Q: What chemical problem does this site on the DUF5753 domain-containing protein from Streptomyces pose?

A: It combines strands, whose backbones offer hydrogen bonds, with helices and a mixture of oily and charged side chains. A binder must replace the water around these groups with suitable partners. The structures and outcomes discussed here are computed, not measured.

Q: The target sequence is: MTRQAIIHEAALRIEFGGTATTRAQLAHLLELSERDHIGLRVIPFKRGRFPGSGQSVVYATAAVPQLDTVELDATHGPEFLDTDIQLAKYRAQLDGLTDRALTPEESREFISEIARQL

The starting minibinder, our first template, is: SSEKLEEFRELLEQIIENPEETTKEDMKELLTLLSDVRNESFNPASYDDTFDAALSSMIREFGIISLDLR

The predicted pose of the binder on its target:
């Protein structure tokens, strides 16, 4: 299984549990980003807009294309999107964000600098 | 919780090992378990590198995850 994550700089700066907790979370994120099969890319503020509605998005690619699924966390629980049109929209969004994002190595340096500044 | 993470891992392994038997309901259940793990990962005392709980909690509002189950 391969996991790719694209996050905006804003997500790295939100201190939900205070500074020490946030620093620990960023350190853990850095460790995970170095594992095989995990890719992590950051979009800095100056490189583009945040993702859509402020909800997390999961694009799951299955072995059978008909089972590809997008999951959105809505206030009421998860919502699932699996029509060809919906999937194409989110795939295009994912590709566009990947093109604007920092490389994985640049992203690790970016996260490390944020953690240092806390 | 560790319960949801274990359920997620077991189902994920089933899907990866038996892709021809996977249903849409299996995909929805997998993604529901993932959503539950993400919502539980806001508790700092439960850092868990299984399924990248920290990653999930940090991208909840401003991120996209791509899972390739092929």
């Amino acid at each position: 299984m391969t996991r790719q994550a694209i996050i905006h700089e804003a997500a790295l700066r939100i201190e939900f549990g205070g500074t020490a907790t946030t620093r620990a979370q960023l350190a853990h994120l850095l460790e995970l980003s170095e594992r095989d099969h995990i890719g992590l890319r950051v979009i800095p503020f100056k490189r583009g807009r945040f993702p859509g509605s402020g909800q997390s998005v999961v694009y799951a690619t299955a072995a059978v294309p008909q089972l590809d699924t997008v999951e959105l966390d809505a206030t009421h629980g998860p919502e699932f999107l699996d029509t060809d049109i919906q999937l194409a929209k989110y795939r295009a969004q994912l590709d566009g964000l990947t093109d604007r994002a920092l490389t994985p190595e640049e992203s690790r340096e970016f996260i490390s600098e944020i953690a240092r500044q806390l | 919780s560790s319960e949801k993470l274990e359920e997620f891992r077991e189902l994920l392994e089933q899907i990866i090992e038996n892709p021809e038997e996977t249903t849409k309901e299996d995909m929805k259940e997998l993604l529901t378990l993932l959503s539950d793990v993400r919502n539980e990962s806001f508790n700092p005392a439960s850092y868990d590198d299984t399924f990248d709980a920290a990653l999930s909690s940090m991208i909840r509002e401003f991120g996209i995850i791509s899972l390739d189950l092929r």

How does it sit?

A: Binder residues 63 to 68 form a strand that pairs with two target strands, one around Gln4 and the other around Tyr59. The binder's second and fourth helices cover neighbouring surfaces.

Q: What does the replacement I65K do?

A: It is predicted to be harmful. The binder's Ile65 lies mid-strand, hydrogen bonding through its backbone to target Val57 and Tyr59 and resting against Val58. The mutant has no reliable pose, probably because lysine brings a charge into a nonpolar spot.

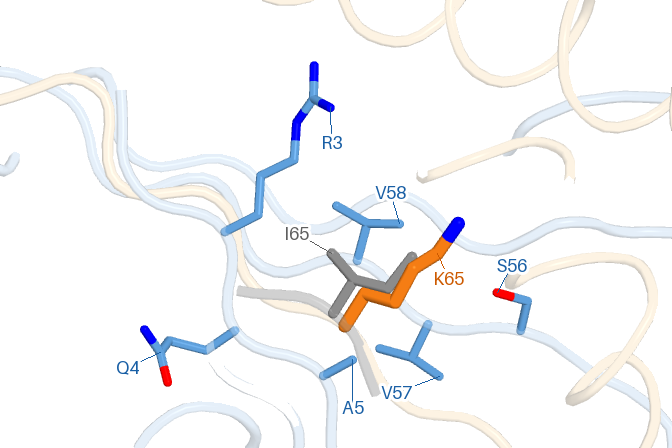
I65K near target Ala5, Val57 and Val58, with the old side chain gray, the new one orange and target residues blue. Throughout, dashed lines are the polar contacts of just the one model drawn; the text goes by what most predictions agree on, which may be fewer bonds.

Q: And L69N?

A: The prediction is harmful. Just beyond the binder's strand, Leu69 touches target Met1 and makes a backbone hydrogen bond with Thr61. With the smaller, polar asparagine, the binder's placement becomes uncertain, suggesting that nonpolar bulk helps secure this end.

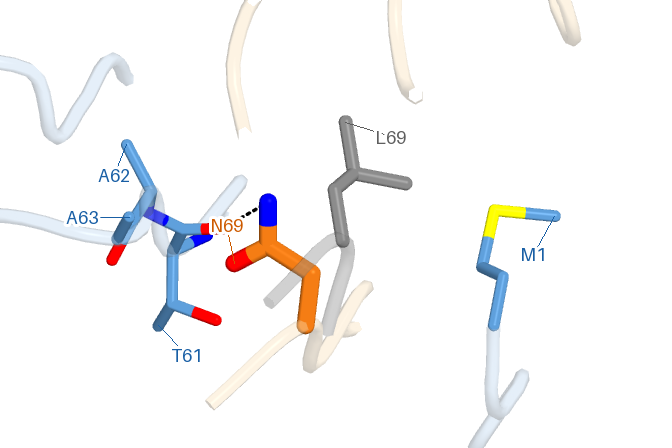
L69N beside target Met1, Thr61 and Ala62.

Q: How does L34P fare?

A: This mutant is predicted to suffer harm. Leu34, in the binder's second helix, leans on target Val58, and with proline no dependable complex emerges. Proline cannot donate a helical hydrogen bond, so distortion may matter more than that one contact.

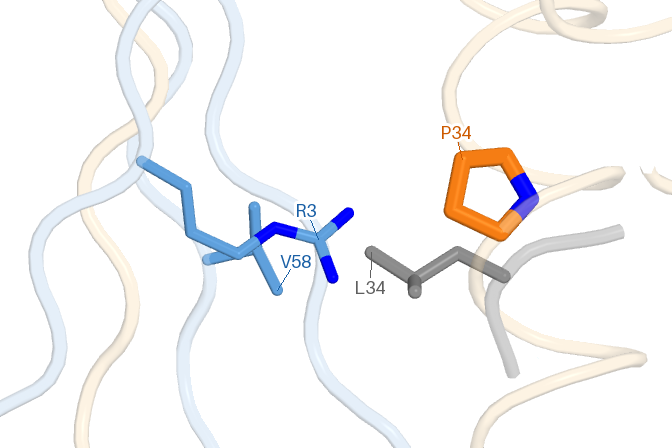
L34P with target Arg3 and Val58.

Q: What about L67N?

A: A harmful effect is predicted. The binder's Leu67 lies against target Arg3, Val58 and Ala60, while its backbone pairs with Tyr59 and Thr61. Asparagine leaves the pose unresolved. It could in principle make the same backbone bonds, so the likely loss is leucine's hydrophobic fit.

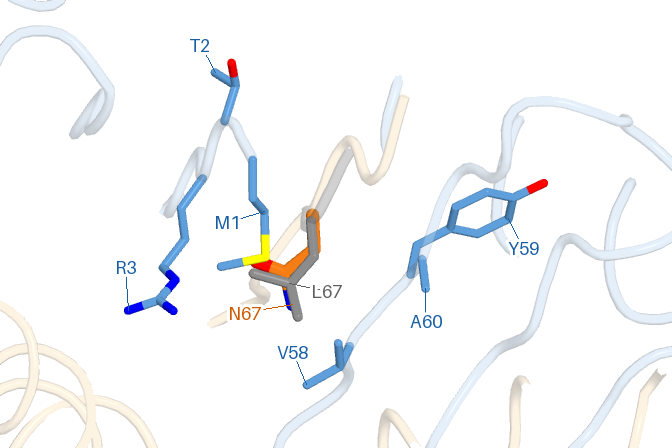
L67N among target Arg3, Val58, Tyr59 and Ala60.

Q: What happens with L31P?

A: It is expected to be harmful. From the binder's second helix, Leu31 reaches target Val58, Ala60, Thr69, Glu71 and Phe80. The mutant finds no convincing placement, plausibly because proline both shrinks a well-surrounded side chain and disturbs its helix.

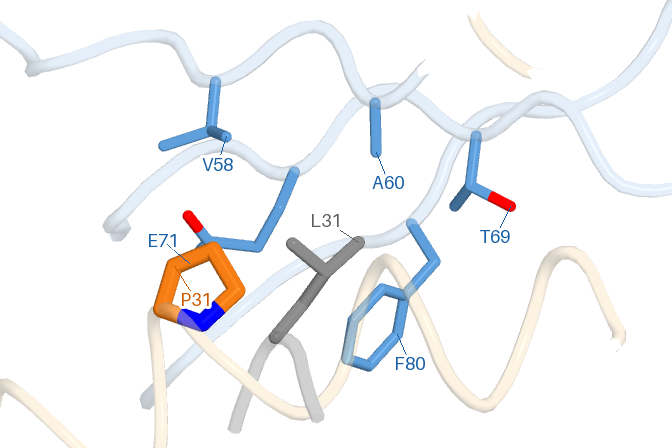
L31P, laid onto the template's pose, with target Val58, Ala60, Thr69, Glu71 and Phe80.

Q: What is the effect of G63R?

A: It is predicted to be harmless, with no gain, so the template stays. Gly63 opens the binder's strand with a backbone bond to target Val57, whereas Arg63 hydrogen bonds to Ser56. The binder's Arg38 loses its own bond to Ser56, and other contacts shift, so the changes may cancel.

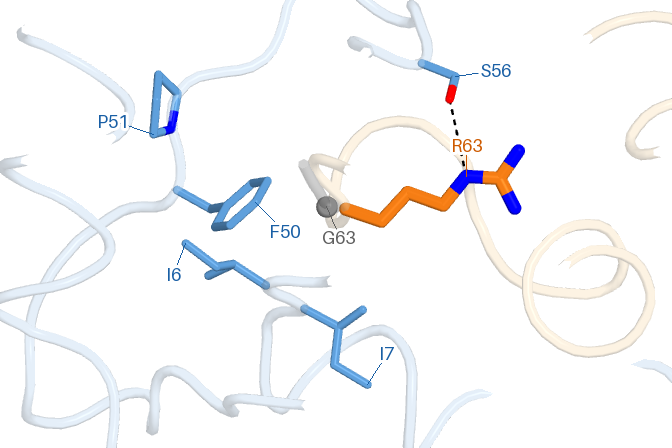
G63R near target Ile6, Ile7 and Ser56.

Q: And Y47H?

A: The prediction is neutral, and tyrosine stays. Tyr47, in the binder's third helix, only grazes target Ala24, and histidine makes no lasting contact. In this template there seems little to lose here.

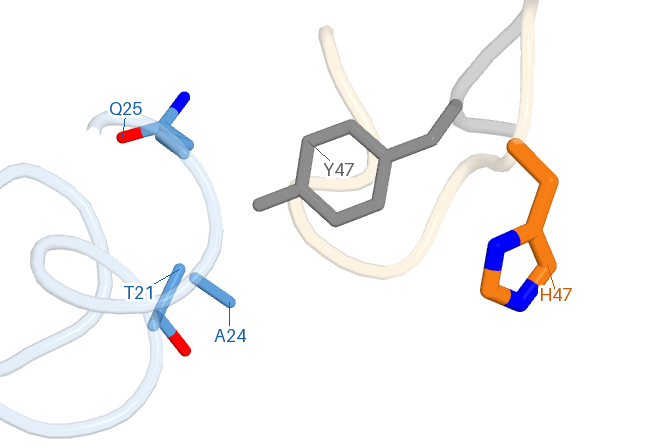
Y47H near target Thr21, Ala24 and Gln25.

Q: What does L69Q do?

A: It comes out harmful in the predictions. Glutamine reaches further than asparagine, yet the pose is again unreliable. Its amide is presumably a poor substitute for leucine against target Met1.

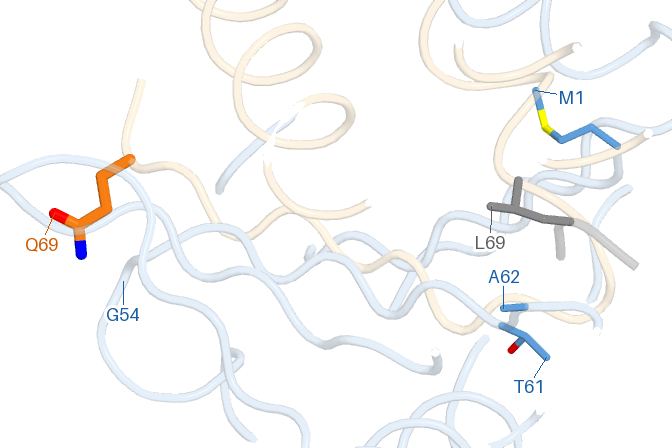
L69Q, laid onto the template's pose, with target Met1, Thr61 and Ala62.

Q: How about I65L?

A: This replacement is predicted to be helpful, and the mutant becomes the template. The binder's Leu65 keeps the backbone bonds to target Val57 and Tyr59 and the contact with Val58, and also reaches Ala5. Branching further from the backbone may suit the space between the target's strands. Contacts also shift elsewhere, with binder Ile59 gaining target Ser56 and binder Leu67 leaving target Ala60.

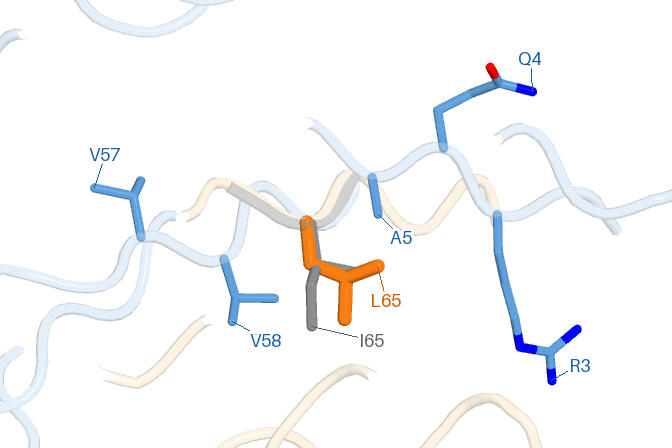
I65L with target Ala5, Val57 and Val58.

Q: Then L65M?

A: It is predicted to be harmless but no better, so leucine stays. The binder's Met65 keeps the backbone pairing while losing the side-chain contacts with target Ala5 and Val58. Those contacts therefore cannot fully explain leucine's advantage over isoleucine. A nonpolar side chain without branching next to the backbone may be what counts.

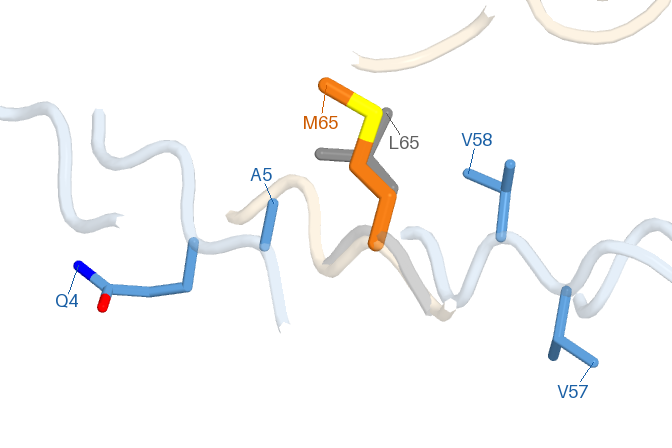
L65M with target Ala5, Val57 and Val58.

Q: What comes of D52S?

A: The predicted effect is harmful. Asp52, in the binder's fourth helix, lies against target Arg3 and forms a salt bridge with it. Serine is short and uncharged, and merely brushes target His28. Several other contacts rearrange, but the missing charge pair is the simplest explanation.

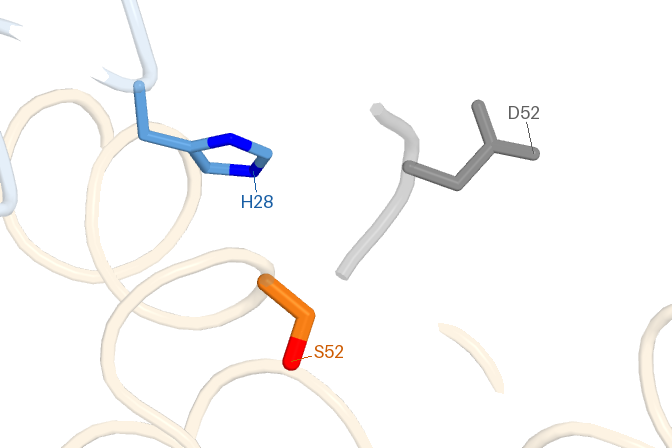
D52S near target His28, with the old binder laid onto the new pose.

Q: And L67F?

A: Predictions mark it as harmful. The binder's Phe67 keeps leucine's contacts with target Arg3 and Val58, preserves the backbone bonds and adds Ala60, while binder Ile59 loses target Ser56. These contacts do not clearly explain the result. Since asparagine also does worse, the position may need leucine's size and shape as well as its oiliness.

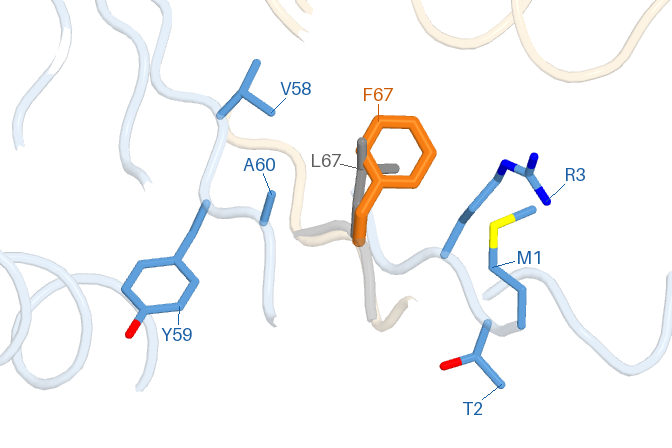
L67F among target Arg3, Val58, Tyr59 and Ala60.

Q: What about L69K?

A: It is predicted to be very harmful. Lysine replaces the leucine next to target Met1 with a flexible, charged chain, and no trustworthy pose remains. Together with asparagine and glutamine, this suggests that the position tolerates polar ends poorly.

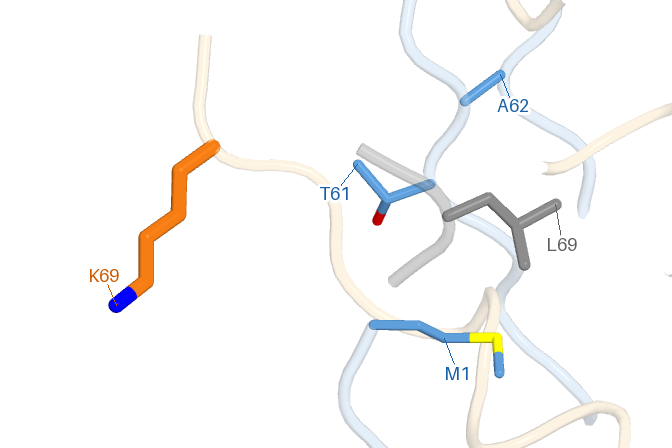
L69K, laid onto the template's pose, with target Met1, Thr61 and Ala62.

Q: How does F51E fare?

A: The prediction is helpful, and this mutant becomes the template. Phe51, in the binder's fourth helix, rests on target Arg3, Leu32 and Ile38. Glu51 still touches Ile38, but forms a salt bridge with Arg35 and a hydrogen bond with His37, partners a phenyl ring cannot engage that way. Meanwhile, binder Leu55 moves off target Ala5 and onto Leu32 and Ile38. The gain plausibly comes from pairing the polar rim while the oily patch stays covered.

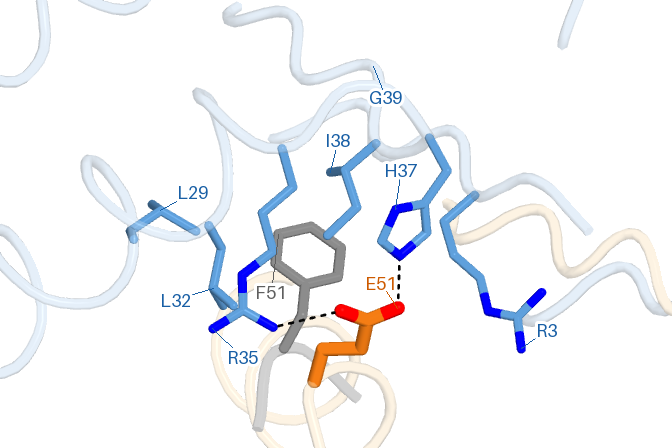
F51E with target Arg3, Leu32, Arg35, His37 and Ile38.

Q: What does F62G do?

A: It is predicted to be very helpful, and it joins the template. Phe62, in the loop before the binder's strand, makes a backbone bond with target His8 and lies on Ala10, Ala11 and Ile14. Glycine only skims Ile6 to His8 and Gly54 to Ser56. However, binder Met58 now reaches target Ile7 and Ala11, and binder Ile59 gains a backbone hydrogen bond to target Ser56. Removing the ring may make room for the helix, and glycine's flexibility may ease the turn into the strand.

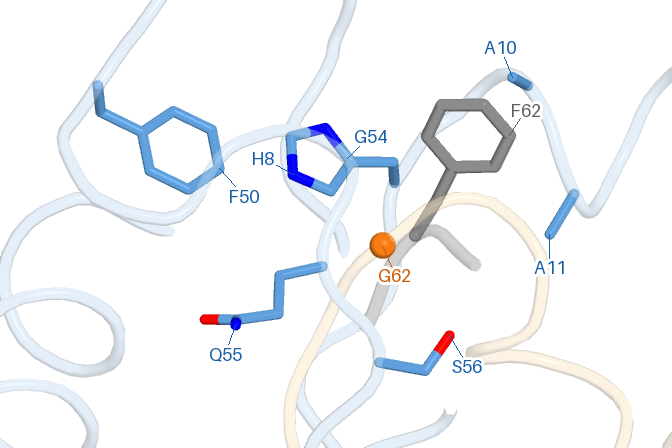
F62G with target His8, Ala10, Ala11 and Gly54 to Ser56.

Q: And E61A?

A: No real change is predicted, so this harmless replacement is not carried forward. Glu61, in the same binder loop, touches target Ala11 and Ile14, while alanine touches Ala10 and Ala11. Both make simple surface contacts, so the charge appears dispensable.

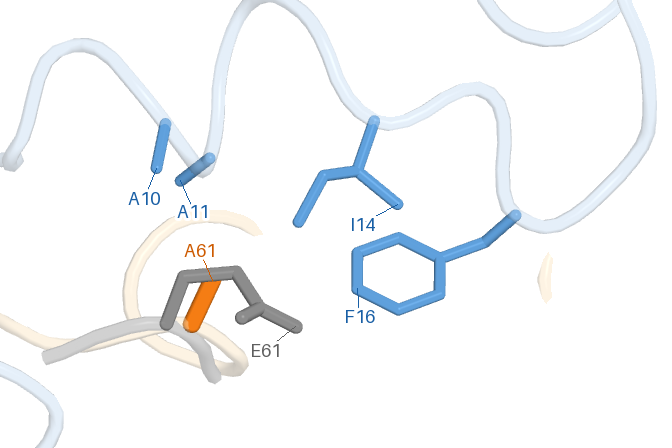
E61A near target Ala10, Ala11 and Ile14.

Q: Which design is best overall?

A: The one carrying F51E/F62G/I65L, which is predicted to be far better than the start and has a confidently modelled interface.

Its sequence is: SSEKLEEFRELLEQIIENPEETTKEDMKELLTLLSDVRNESFNPASYDDTEDAALSSMIREGGILSLDLR

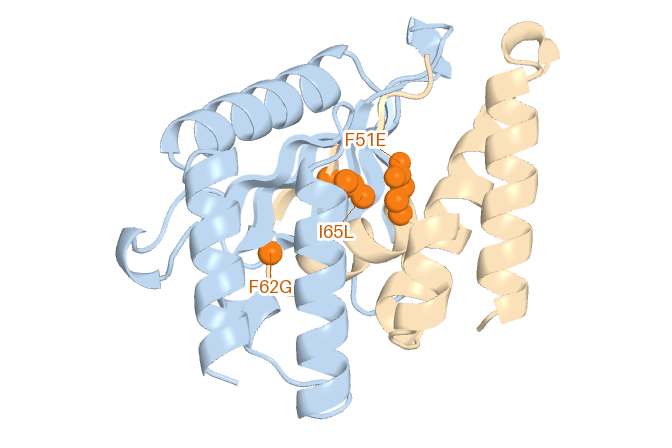
The final complex, with the target pale blue, the binder pale orange and the side chains changed by F51E/F62G/I65L as orange spheres.

Q: What does this target want from a binder?

A: The predictions favor a strand at binder positions 63 to 68, paired with a target strand on either side. They favor leucine or methionine at 65, leucine at 67 and 69, and a flexible glycine at 62 leading in. Binder Ile64, never varied, covers target Val57, Leu94 and Leu97.

On the binder's fourth helix, they favor acids facing the target's arginines, Glu51 toward Arg35 and Asp52 toward Arg3, with Leu55 and Met58 covering nonpolar surface. On its second helix, Leu31 lies against the target's sheet and Arg38 pairs with target Glu71 and Asp73. Binder positions 47, 61 and 63 tolerate the replacements tried.

The predictions argue against proline at 31 or 34, lysine at 65, polar side chains at 67 or 69, and losing the acid at 52. They also discourage assuming that bulk helps, since phenylalanine is the poorer choice at 51, 62 and 67.